Q: The target is the FKBP-type PPIase domain of trigger factor from Moorella thermoacetica: GDIVTIDFKGTVDGQPYPGMEGNNYPLELGSGTFITGFEEQLVGARVNEERTVNVTFPSDYHEKDLAGKEAVFQVTVRGIKRKKLA

The starting binder is a nanobody: EVQLVESGGGLVQPGGSLRLSCAASGFIIKESDPIGWVRRAPGKGEELVAYISRGFRYTDYADSVKGRFTISADISKNTAYLQMNSLRVEDTAVYYCAKLNFLLLNFAIHWGQGTLVTVSS

Structure prediction before any mutation:
């Protein structure tokens, strides 16, 4: 799918959490590399659009403080590129 | 541009020790940036061996290395370390330093080139 470049910052229980932020991060929609439910909430986003994305970490996630927890990400779309088929 | 450069790998006998280093460039490791070590043995998937959330407030280890490996970081040198003691043949793998990000299922956003650790008599 398309590649969206995003800024993001995540919170757990309303508080910022280390390791849940990034700038100018490329995300390939449909790649399946992100926490389940994240990519779907960015479908149709436009450049400079802000979105609030809610996800739940897998219960077996390697970070024990996050396993099974809900997080809220504030996401800003910085760019969109169509990915050509190989 | 972000780079992570691992060093310290090599050949060691079972029971030996090695210290791996990971020098970061192109970004400053923030106290909130988790840095970890991931290993890949032939024919196996990736295993998150250890990571540290800076300020030394949180460390975690895979059960397979707990009590034998110690992760640390030196903010002033922008470098993370993995001290590996009581090495076993099954620790043989390529060890990658990684900047972690918990938006990802695979938890890593930047990887180094890897350093080979071979444990063999």
């Amino acid at each position: 799918g398309d590649i969206v470049t995003i800024d993001f910052k995540g919170t757990v229980d309303g508080q910022p959490y280390p390791g849940m932020e990034g700038n100018n991060y490329p995300l390939e929609l449909g790649s399946g590399t992100f926490i389940t439910g994240f990519e779907e909430q960015l479908v149709g986003a436009r450049v400079n659009e802000e979105r609030t994305v809610n996800v739940t970490f897998p219960s077996d996630y390697h970070e024990k403080d996050l396993a099974g927890k809900e997080a809220v990400f504030q996401v800003t779309v910085r760019g969109i590129k169509r990915k050509k088929l190989a | 541009e972000v780079q992570l450069v691992e060093s310290g790998g090599g050949l060691v006998q079972p029971g030996g020790s090695l210290r791996l280093s990971c020098a970061a460039s192109g970004f400053i490791i923030k106290e909130s940036d988790p840095i970890g070590w991931v290993r890949r043995a032939p024919g196996k998937g990736e295993e998150l061996v250890a990571y540290i959330s800076r300020g030394f407030r949180y460390t975690d280890y895979a059960d397979s290395v707990k009590g034998r490996f110690t992760i640390s970081a030196d903010i002033s040198k922008n470098t993370a370390y993995l001290q590996m003691n009581s090495l076993r043949v099954e620790d043989t793998a390529v060890y990658y330093c990684a900047k972690l990000n918990f938006l990802l299922l695979n938890f890593a956003i930047h990887w180094g080139q890897g350093t080979l650790v071979t444990v063999s008599s």

How does it sit on the target?

A: Mostly through CDR3. The binder's Phe102, Leu103, Leu104 and Leu105 lie against a surface rich in aromatic residues, including the target's Phe8, Phe34 and Tyr61, while CDR1 and CDR2 add smaller contacts. Numbering runs sequentially along each chain, with no antibody scheme. All structures and outcomes here come from computation, not measurement.

Q: What does L104Q do in CDR3?

A: It ranks lower than the start. The binder's Leu104 rests against the target's Tyr25 and Phe34, and its backbone hydrogen-bonds to the target's Tyr61. With glutamine, no reliable pose emerges. A polar amide probably suits those rings less well.

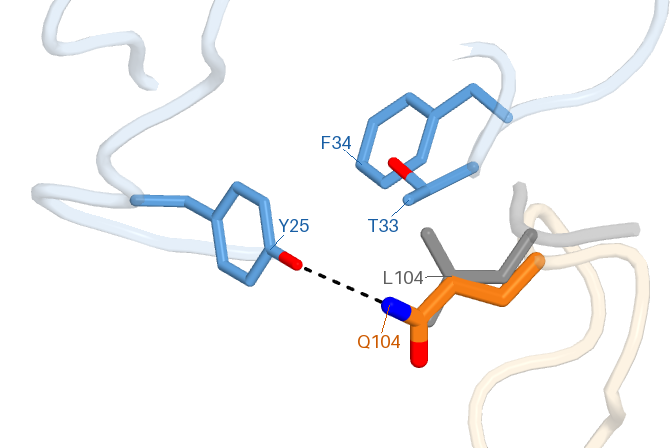
L104Q, with the old side chain in gray, the new one in orange and the target's Tyr25, Thr33 and Phe34 in blue. Here and below, any dashes link polar atoms that lie close in one sampled model; some don't hold up in repeat predictions, and the text doesn't count them.

Q: And L104G?

A: This also ranks lower, and the binder's placement is uncertain. Glycine removes the side chain that meets the target's Tyr25 and Phe34 and may loosen the loop. Both results suggest a need for hydrophobic bulk here.

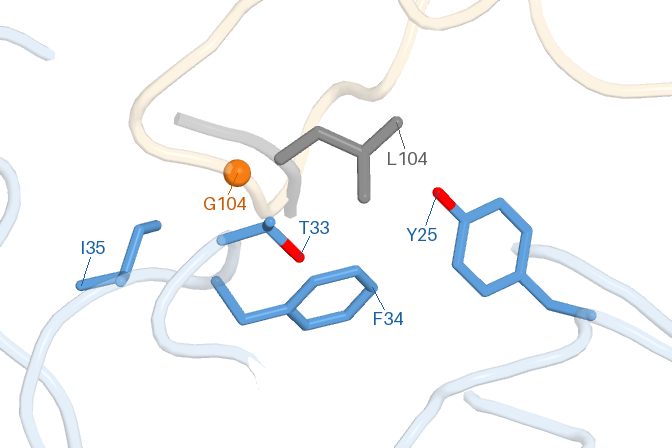
L104G beside the target's Tyr25, Thr33, Phe34 and Ile35.

Q: How does N101S fare?

A: The candidate ranks lower. In CDR3, Asn101 touches the target's Phe8 and hydrogen-bonds to the backbone of its Glu21. Serine may be too short to do the same, though there is no dependable pose to check.

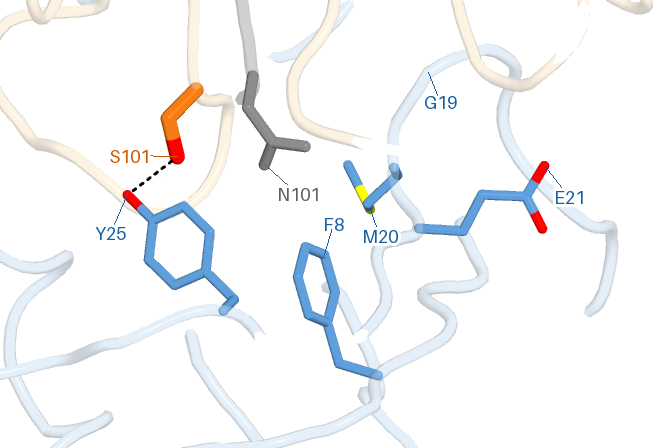
N101S with the target's Phe8, Glu21 and Tyr25.

Q: What about S53W in CDR2?

A: It ranks about level, so the start remains the best design so far. Serine only grazes the target's Pro18, whereas tryptophan lies against both Pro18 and Glu21. Elsewhere, the binder's Phe102 gains contact with the target's Met20, and the binder's Leu105 loses its packing against the target's Thr33. The extra bulk brings no clear benefit.

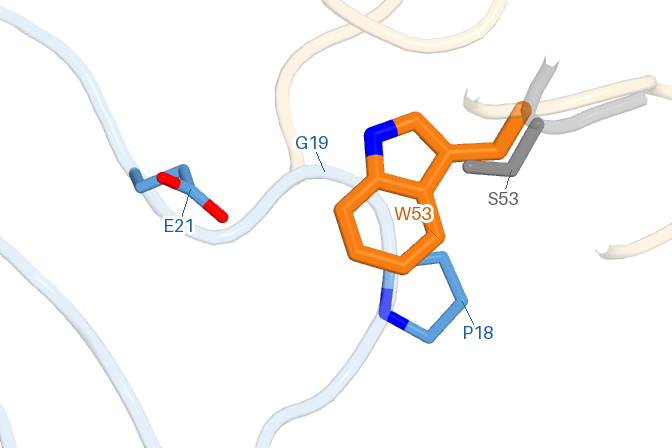
S53W near the target's Pro18, Gly19 and Glu21, with the old binder laid onto the new pose.

Q: What happens with Y51T?

A: The ranking is essentially unchanged. Tyr51 in CDR2 touches and hydrogen-bonds to the target's Glu63, while threonine makes no consistent contact. The binder's Tyr58 picks up a hydrogen bond to that glutamate, which may compensate. The change is not kept.

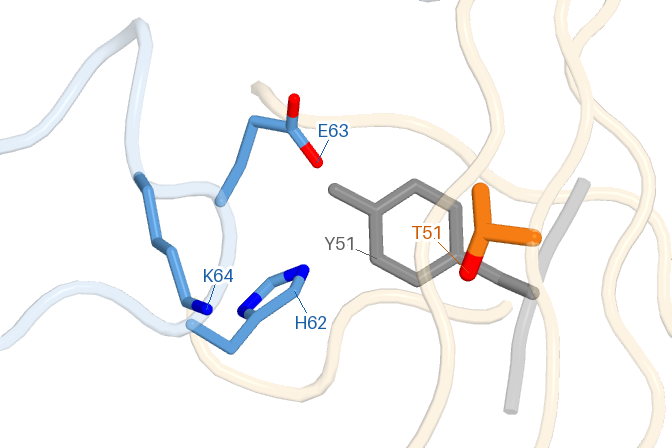
Y51T with the target's His62, Glu63 and Lys64.

Q: And I109R, in CDR3?

A: That ranks lower. The binder's Ile109 leans on the target's Tyr25, and arginine leaves the pose unresolved. A long, positively charged side chain may fit poorly here.

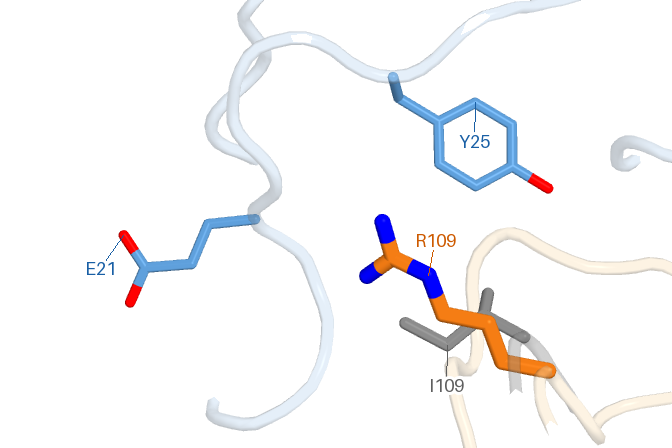
I109R beside the target's Glu21 and Tyr25.

Q: What does F102L do?

A: It ranks lower. The binder's Phe102 nestles among the target's Tyr17, Gly19, Tyr61, Glu63 and Leu66, with backbone hydrogen bonds to Gly19 and Tyr61. The leucine candidate cannot be placed reliably. Leucine is still hydrophobic, so the ring's size and flat shape probably matter.

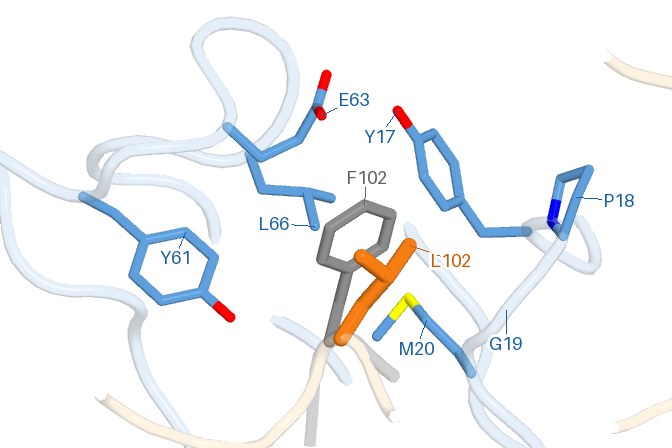
F102L among the target's Tyr17, Gly19, Tyr61, Glu63 and Leu66.

Q: How about S32M in CDR1?

A: This one ranks lower than the start. The binder's Ser32 just brushes the target's Pro18, Gly19 and Glu21, and methionine yields no trustworthy pose. A larger nonpolar group may be a poor neighbour for the glutamate.

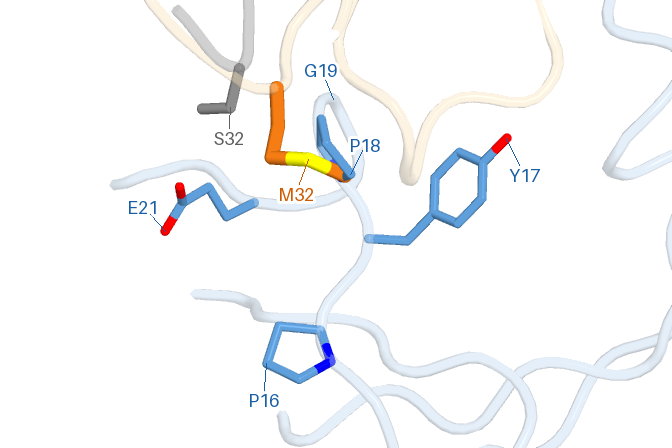
S32M near the target's Pro18, Gly19 and Glu21, with the variant laid onto the earlier design's pose.

Q: And L105M?

A: It ranks about the same and is not carried forward. Like leucine, methionine lies against the target's Thr33, Phe34, Ile35 and Pro58 and keeps the backbone hydrogen bond with Thr33. A similarly sized hydrophobic side chain appears to serve equally well.

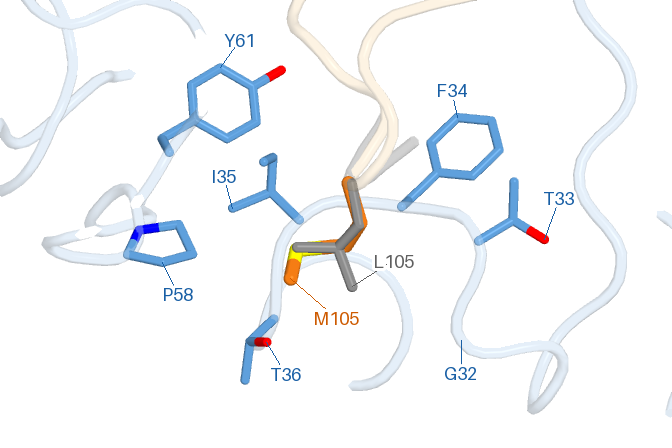
L105M with the target's Thr33, Phe34, Ile35 and Pro58.

Q: Where does P34R land?

A: Lower than the best design so far. Pro34 in CDR1 sits against the target's Gly19, and with arginine the binding arrangement is unclear. Such a close approach may leave little room for a long, charged side chain.

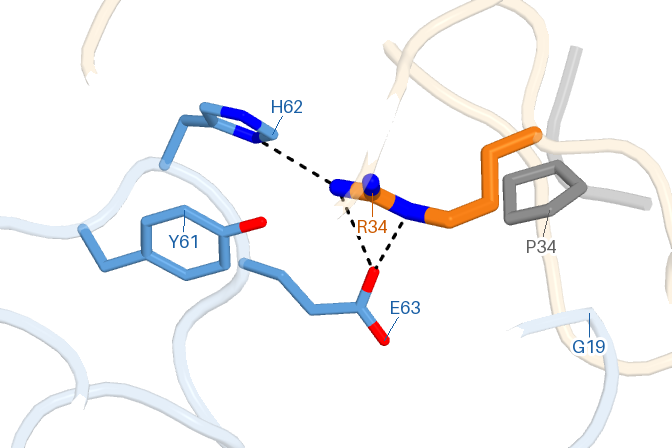
P34R with the target's Gly19, Tyr61, His62 and Glu63.

Q: What about L103D?

A: It ranks far lower. The binder's Leu103 reaches into a pocket lined by the target's Phe8, Phe34, Phe38 and Phe73, and its backbone pairs with that of the target's Ile35. Aspartate gives no credible pose, probably because burying a charge among nonpolar rings is costly.

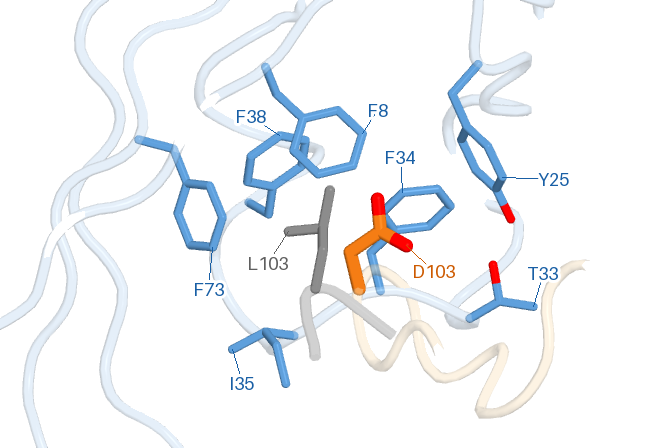
L103D among the target's Phe8, Phe34, Phe38 and Phe73, with the variant laid onto the earlier design's pose.

Q: And L105G?

A: The candidate ranks lower, with its pose in doubt. Glycine could in principle keep the backbone bond to the target's Thr33, but has no side chain to cover its Phe34, Ile35 and Pro58. Since methionine is tolerated, lost hydrophobic packing is a likely cause.

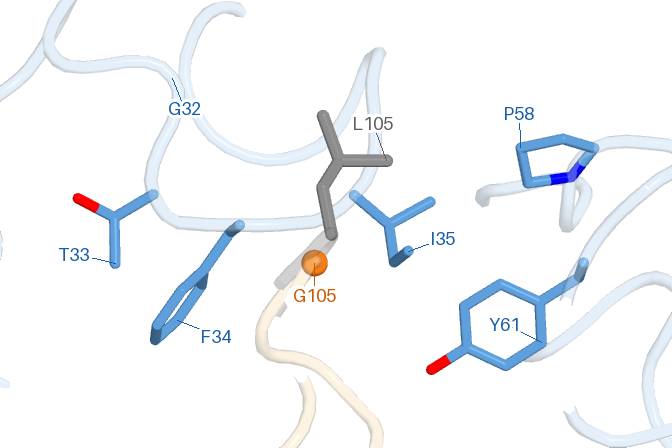
L105G beside the target's Thr33, Phe34, Ile35 and Pro58.

Q: What does I109D do?

A: It ranks far higher and becomes the best design so far. Aspartate only skims the target's Tyr25, where isoleucine rests against it, and contacts shift elsewhere. In the binder's framework, Glu46 gains a backbone hydrogen bond to the target's His62, and Leu48 meets the target's Glu63. The binder's Asn101 trades its contacts with the target's Phe8 and Glu21 for a hydrogen bond to Tyr25, and the binder's Phe102 loses its backbone bond to the target's Tyr61.

The binder seems to settle differently. Given the arginine result, a short or acidic side chain may allow this, but aspartate's own contact does not explain the gain.

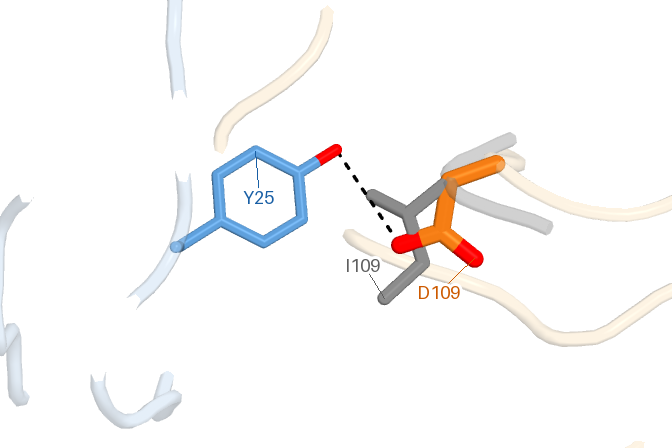
I109D beside the target's Tyr25.

Q: With I109D carried forward, how does F102S fare?

A: It ranks far lower. In this design the binder's Phe102 touches the target's Pro18, Met20 and Phe57 as well as its earlier neighbours. Small, polar serine would presumably leave that space unfilled, and no settled pose is predicted.

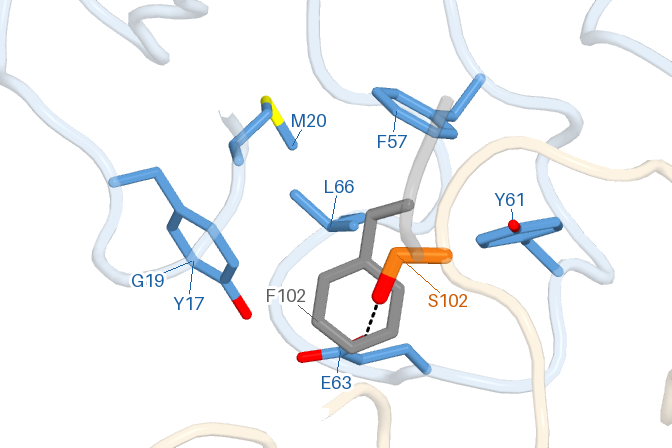
F102S among the target's Tyr17, Met20, Phe57, Tyr61 and Leu66.

Q: And P34N?

A: This ranks far lower than the best design so far. The binder's Pro34 now meets the target's Pro18 and Gly19, while asparagine keeps only Gly19. The binder's Phe56 loses contact with the target's Pro16 and Pro18. The binder's Phe102 also loses Pro18, although it regains its backbone bond to the target's Tyr61. Proline's compact, rigid ring may support the packing along this whole target loop.

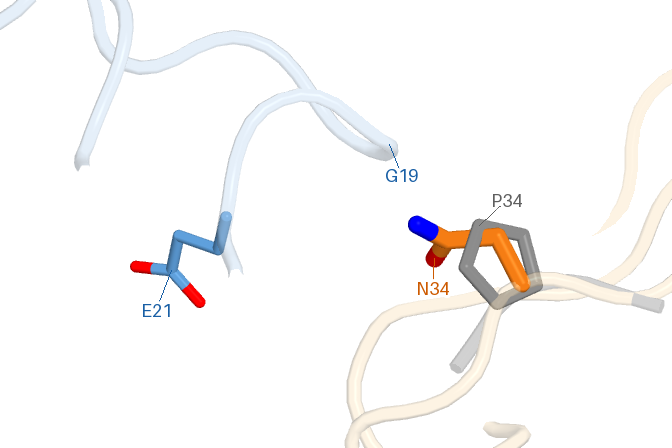
P34N near the target's Gly19 and Glu21, with the old binder laid onto the new pose.

Q: What about F102I?

A: It too ranks far lower, and the binder cannot be positioned with confidence. Branched isoleucine probably cannot match the ring's fit among the target's Tyr17, Phe57 and Tyr61, in keeping with the leucine and serine results.

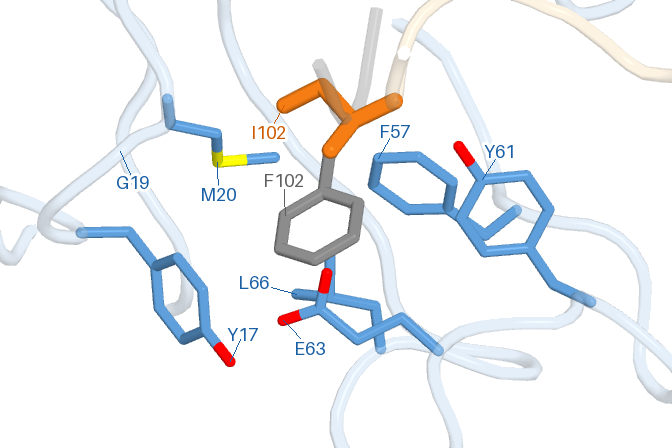
F102I among the target's Tyr17, Met20, Phe57, Tyr61 and Leu66.

Q: And S32R?

A: It ranks higher and is kept. Where serine hardly reaches the target's Gly19 and Glu21, arginine forms a salt bridge with Glu21. That attraction seems to outweigh the nearby positive charge of the target's Lys9. Methionine's lower rank suggests length alone is not enough, though that candidate lacks I109D.

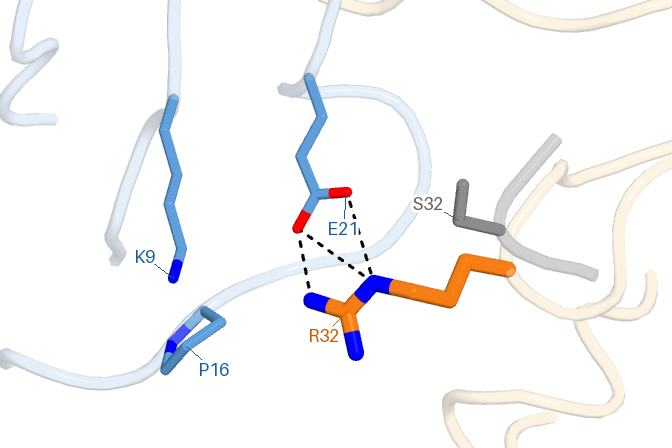
S32R with the target's Lys9, Pro16 and Glu21.

Q: Which design ranks highest overall?

A: S32R+I109D, which ranks far higher than the start and has a confidently predicted interface. Its sequence is: EVQLVESGGGLVQPGGSLRLSCAASGFIIKERDPIGWVRRAPGKGEELVAYISRGFRYTDYADSVKGRFTISADISKNTAYLQMNSLRVEDTAVYYCAKLNFLLLNFADHWGQGTLVTVSS

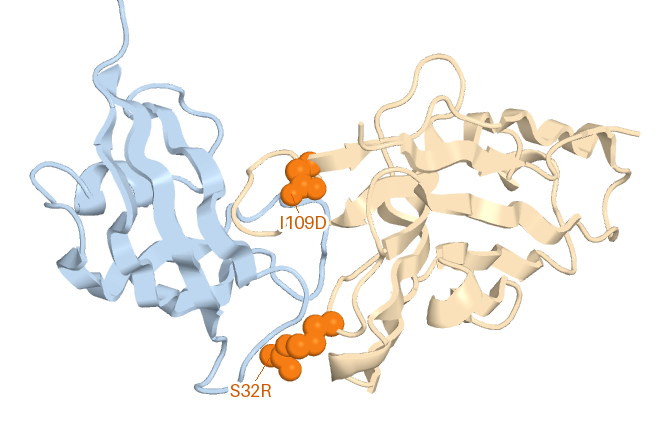
The whole final complex, with the target in pale blue, the binder in pale orange and the side chains changed by S32R+I109D as orange spheres.

Q: What does this target want from a binder?

A: The predictions favor a hydrophobic CDR3 stretch held by backbone hydrogen bonds. On the binder, that means an aromatic ring at 102, leucine at 103 for the phenylalanine pocket, leucine at 104, and leucine or methionine at 105. Around this core they favor Pro34 against the target's Pro18 and Gly19, Arg32 paired with the target's Glu21, asparagine over serine at 101, and aspartate at 109, whose benefit appears indirect. Binder positions 51 and 53 look more tolerant, at least in the starting design.

The predictions disfavor replacing the ring at 102 or the proline at 34, removing the side chain at 104 or 105, and placing glutamine at 104, methionine at 32 or arginine at 109. They weigh heavily against putting a negative charge into the pocket that the binder's Leu103 fills.